# Fitting a minibinder to a cupin's strands

A protein built from β-strands poses a mixed chemical problem. Its exposed backbone offers hydrogen bonds to a partner with the right geometry, while its side chains present greasy and charged patches close together. Here the target is a cupin domain-containing protein from Bradyrhizobium, and the binder is a 69-residue miniprotein. All the structures and binding effects that follow, however believable, are computed and have not been measured.

Target sequence: MKFAYLGSVIMLLAAPLRAGENGIVEKPILSTSTTAIDQPLVLSLDDPQVTVSVYEIRPGTVLPEHQHKYPRYGYVLSGQLRVTYTATGRSDVYGPGDFVVEAIERWHTGRAEGLEPVKLLVIDQVERGQKNIDIRK

Starting binder: MPGLTEDEEFARAANELNGDPDAAKLITDITVTPDTEEEGFRPVAPYLSEEDAEVFRRILSALLAQMAQ

The binder pairs its strand with a target strand and sets helices on either side. Each mutant carries one substitution in the binder and is compared with the template, the best design so far.

## Helix 3 and the stretch before it

Q: What does L63D do in helix 3?

A: It is predicted to impair binding severely. The binder's Leu63 rests against target Tyr73 and Ile123, whereas aspartate leaves both and hydrogen-bonds to target Gln125. That bond is probably poor compensation for the lost hydrophobic packing.

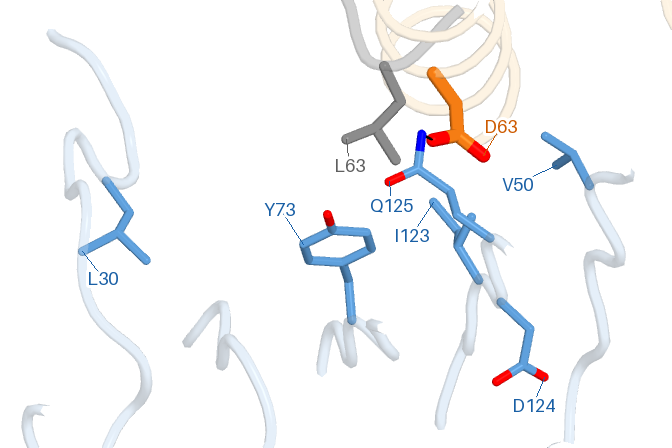
L63D near target Tyr73, Ile123 and Gln125, with the old side chain gray, the new one orange and target residues blue. Here and below, any dashes link polar atoms that lie close in one sampled model; the discussion ignores those that don't recur across predictions.

Q: How does S49Y fare in the loop before helix 3?

A: Predicted affinity is lower. Neither serine nor tyrosine keeps a steady hold on the target. Elsewhere, binder Val44 meets target Val54 and binder Asp52 hydrogen-bonds to target Tyr75, but these gains do not explain the decline.

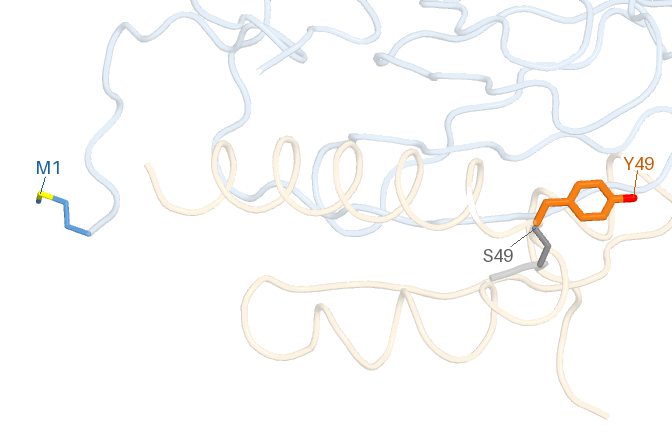
S49Y beside target Met1.

Q: What about P46E, in helix 2?

A: This is predicted to improve binding, and the mutant becomes the template. Neither side chain has a lasting target contact. The Asp52 bond to target Tyr75 appears again, but since S49Y also had it, it cannot by itself account for the gain. An indirect effect on the helix is possible.

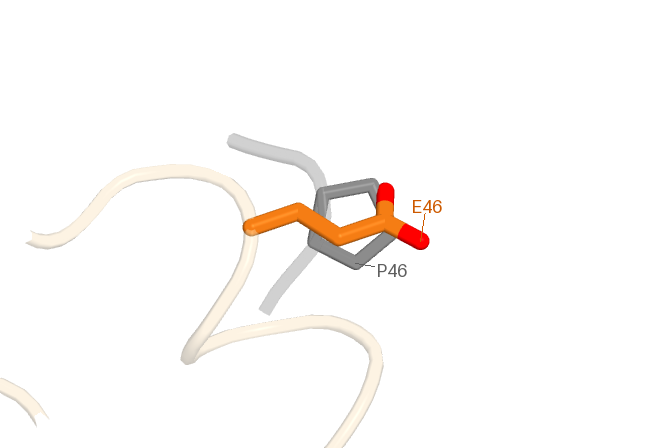
P46E, with no target residue close enough to be drawn.

## The strand's start and the preceding loop

Q: What follows from K25M, at the start of the binder's strand?

A: The substitution is predicted to be harmful. Lys25 makes a backbone hydrogen bond with target Glu56. Methionine instead lies against target Tyr55, Ile57 and Leu63, and binder Leu26 takes over the backbone bond. Binder Asp7 also loses its salt bridge to target Arg72. The greasy side chain may turn inward and pull this end of the strand out of register.

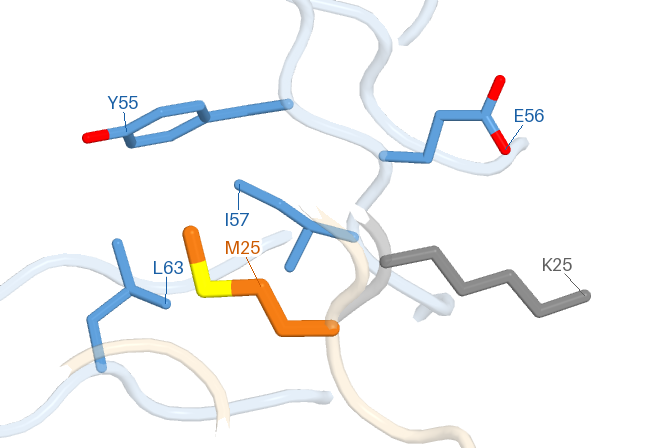
K25M among target Tyr55, Glu56, Ile57 and Leu63.

Q: What happens when D20N removes a charge from the loop?

A: Predicted affinity stays about the same. Binder Asp20 forms a salt bridge with target Arg58, which asparagine only grazes. The bridge seems to contribute little, as is common for ion pairs exposed to water.

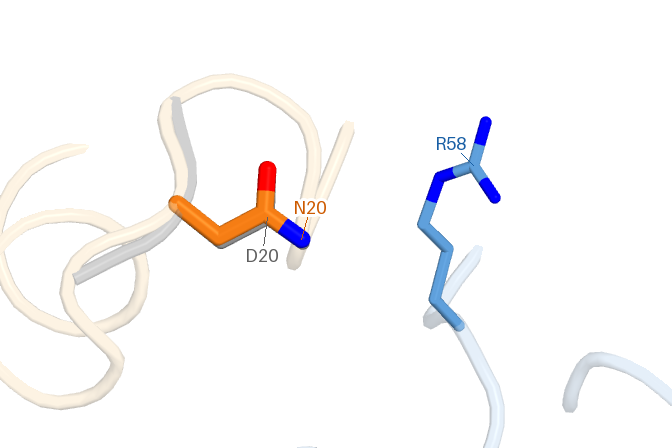
D20N next to target Arg58.

Q: And D20E, which keeps the charge on a longer side chain?

A: Again, no real change in binding is predicted. Glutamate preserves the bridge to target Arg58, yet does no better than neutral asparagine. The template keeps Asp20.

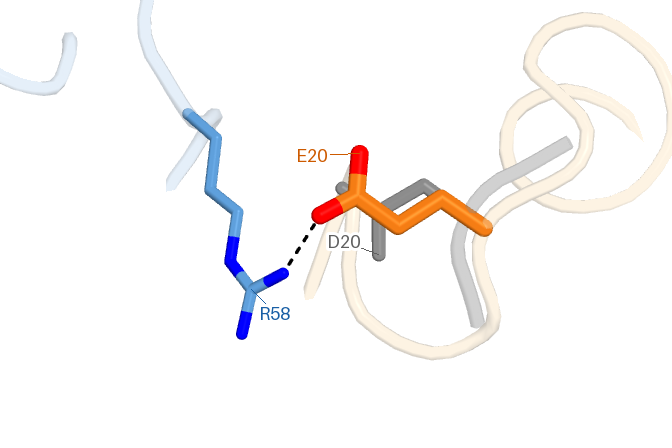
D20E next to target Arg58.

## Helix 1, helix 3 and the loop after helix 2

Q: How does helix 1 take L17E?

A: The substitution is predicted to be harmless. Binder Leu17 leans on target Val62 and Pro64, while glutamate merely brushes them and target Leu63. This hydrophobic contact appears dispensable.

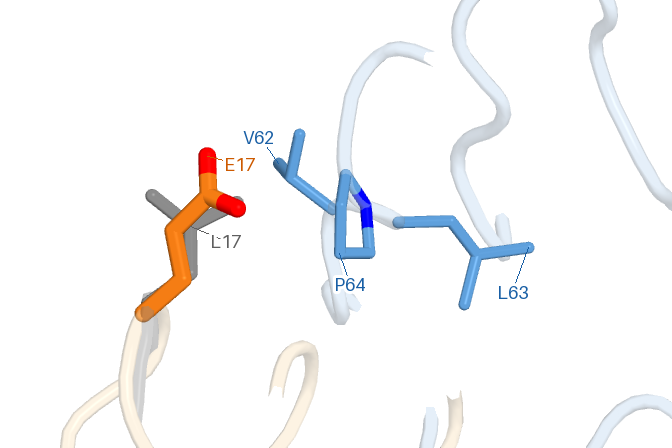
L17E beside target Val62, Leu63 and Pro64.

Q: Back in helix 3, what does L63Y bring?

A: Predicted affinity is far lower. In this template, binder Leu63 touches target Ile10 and Tyr73; tyrosine meets target Val50 instead. Nearby, binder Phe56 loses target Ile123, binder Leu64 loses target Val50, and binder Met67 loses target Gln49. The ring probably unsettles the helix's packing. Together with L63D, this suggests a site sensitive to both shape and polarity.

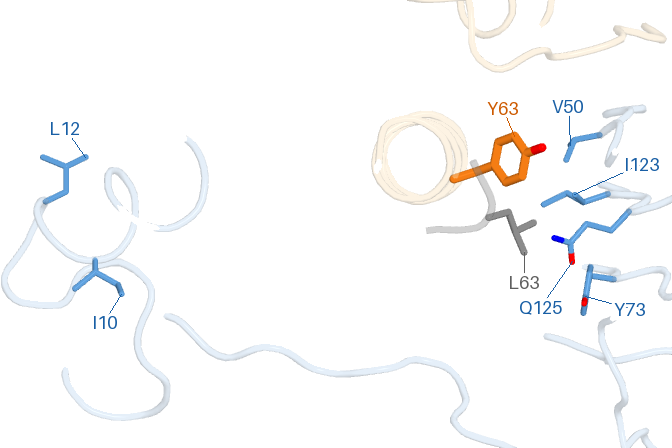
L63Y with target Ile10, Val50, Tyr73 and Ile123.

Q: What is the effect of A13V in helix 1?

A: It is predicted to be neutral. Binder Ala13 scarcely reaches target Pro64 and Ile135, and valine settles against both. Valine's weaker preference for helices might offset the added contact.

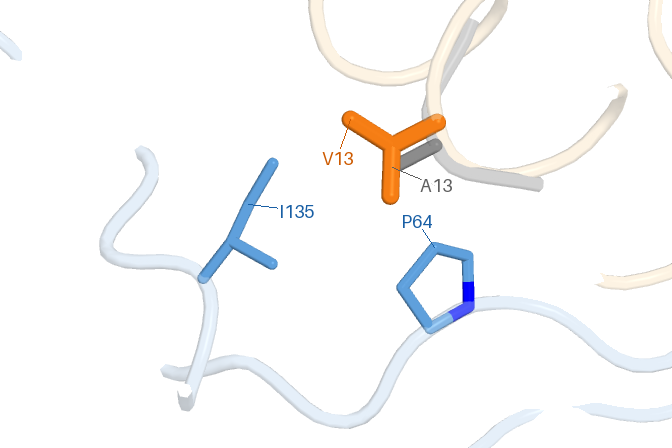
A13V facing target Pro64 and Ile135.

Q: How does L48I fare in the loop after helix 2?

A: Predicted affinity hardly moves. Both isomers sit against target Leu77. Around them, binder Val44 shifts from target Val52 to Val54, and binder Tyr47 loses a hydrogen bond to target Lys119 while meeting Val54. Either branching pattern seems to fit.

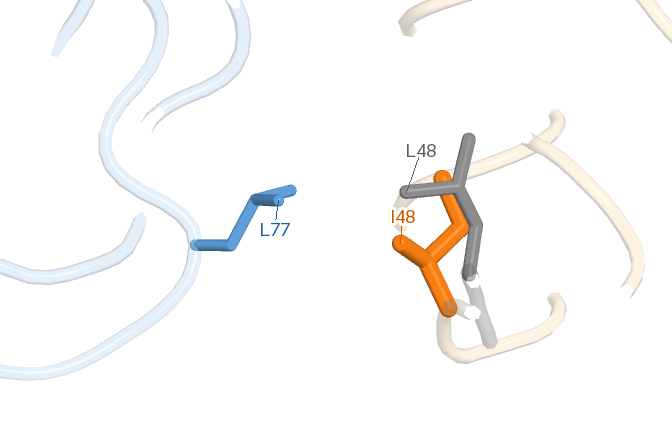
L48I against target Leu77.

Q: What comes of reversing a charge in helix 1 with E6K?

A: Binding is predicted to be essentially unchanged. Binder Glu6 hydrogen-bonds to the backbone of target Asn132 and Ile133, but lies near the negative target Asp124. Lysine gives up both the bonds and the like-charge pairing, while still touching target Lys131 and Ile133. The loss and the relief may cancel.

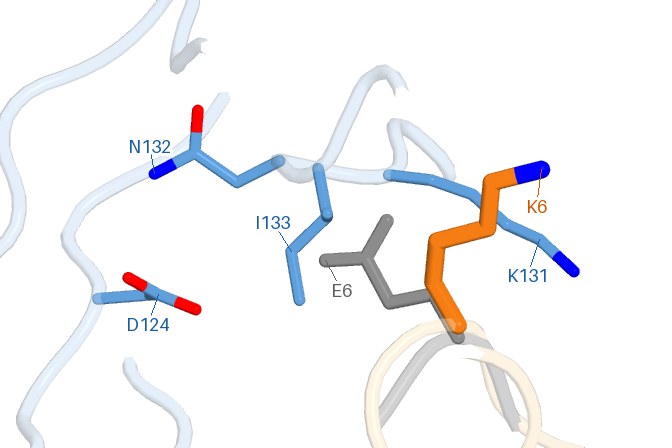
E6K near target Asp124, Lys131, Asn132 and Ile133.

## Along the paired strand

Q: What does T28V do in the middle of the strand?

A: It is predicted to be helpful, and this mutant, which retains P46E, becomes the template. Threonine and valine both pair with the backbone of target Val54 and touch its side chain, so the contacts alone do not explain the gain. Valine keeps the branched shape that suits strands while replacing a hydroxyl with a methyl, plausibly a better match for a hydrophobic neighbour.

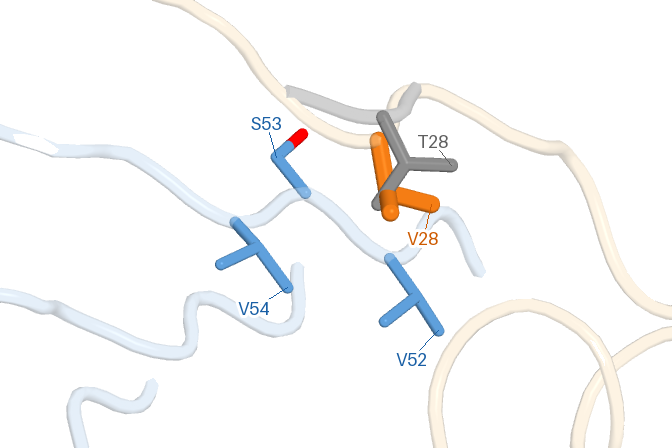
T28V alongside target Val52, Ser53 and Val54.

Q: And L26Y, two residues earlier?

A: The substitution is predicted to impair binding. Both side chains lie against target Tyr55, but the surroundings change. Binder Asp7 replaces binder Asp29 in hydrogen-bonding to target Ser53, and binder Lys25 replaces binder Ile27 against target Glu56. The larger ring may strain the strand's fit.

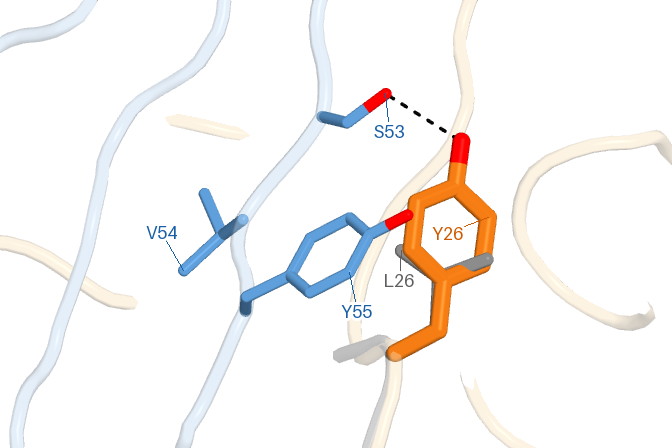
L26Y with target Ser53, Val54 and Tyr55.

Q: How does K25R compare with the template?

A: Predicted affinity is about equal. Arginine keeps the backbone bond to target Glu56 and adds a salt bridge with it, to no evident benefit. Unlike methionine, both positively charged residues preserve the pairing, which may matter more than the bridge.

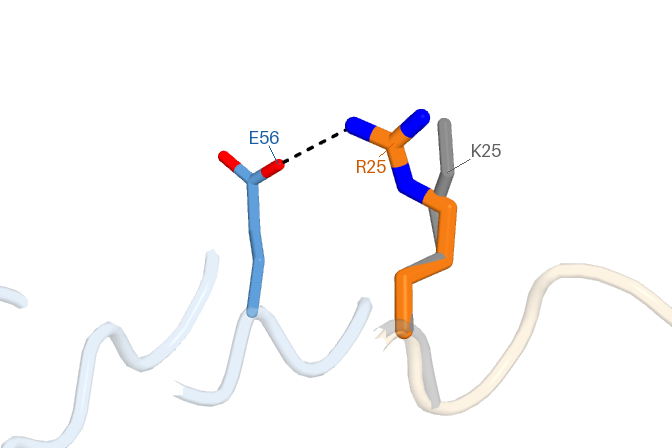
K25R beside target Glu56.

## The flanking helices

Q: What does L17R do in helix 1?

A: It is predicted to make little difference. Arginine retains leucine's contact with target Val62 but not Pro64, and binder Asn18 stops packing against Val62. With either charge tolerated, position 17 probably remains fairly open to water.

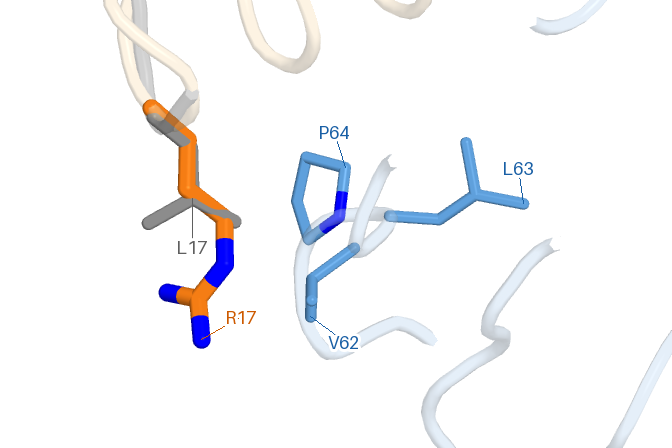
L17R near target Val62, Leu63 and Pro64.

Q: What about M67Q, near the end of helix 3?

A: This substitution is predicted to be harmless. Binder Met67 covers target Pro48, Gln49 and Val50, while glutamine reaches only Pro48. The helix tip seems to depend much less on hydrophobic packing than position 63, one turn earlier.

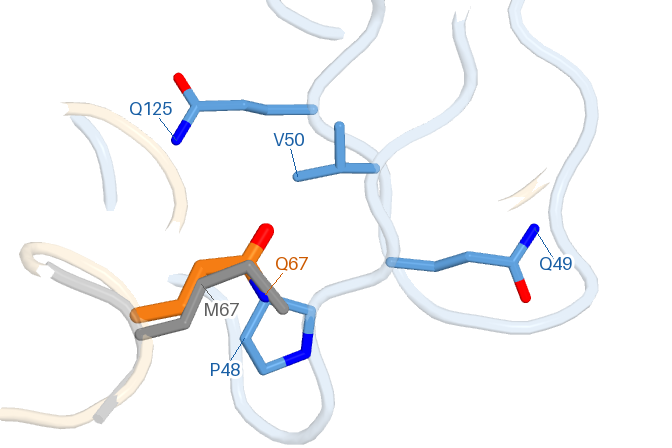
M67Q with target Pro48, Gln49, Val50 and Gln125.

## The whole interface

The best design carries P46E and T28V, and its predicted affinity is higher than that of the starting binder.

Final binder: MPGLTEDEEFARAANELNGDPDAAKLIVDITVTPDTEEEGFRPVAEYLSEEDAEVFRRILSALLAQMAQ

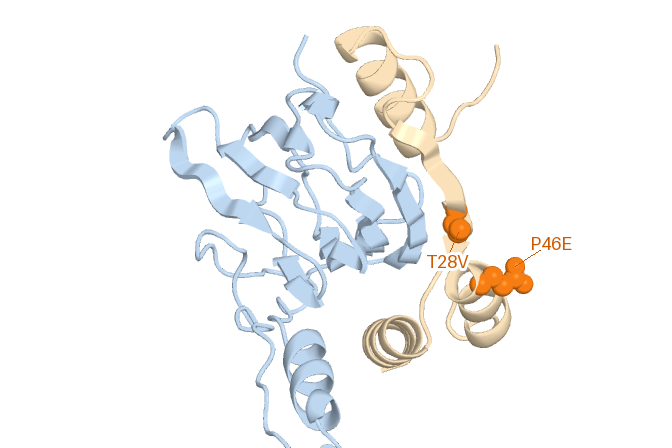
The final complex, with the target pale blue, the binder pale orange and the side chains that differ from the start as orange spheres.

The predictions favor a binder strand, residues 25 to 32, that stays in register with target Val50 through Glu56. Along it they prefer valine to threonine at 28, leucine to tyrosine at 26, and lysine or arginine to methionine at 25.

In helix 3 they strongly favor keeping binder Leu63 against target Tyr73 and Ile123, and avoiding aspartate or tyrosine there. Binder Phe56, Ile59 and Leu64 extend this hydrophobic face. In helix 1, binder Phe10 nestles among target Tyr55, Leu63, Pro64 and His66, and binder Asp7 pairs with target Arg72. These supporting residues were never substituted, so their importance is inferred from the model.

Binder positions 6, 13, 17, 20, 48 and 67 tolerate the substitutions tried. Away from direct contact, the predictions favor glutamate over proline at 46 and serine over tyrosine at 49. Overall, they favor intact strand pairing and well-fitted aliphatic side chains over extra bulk or added surface salt bridges.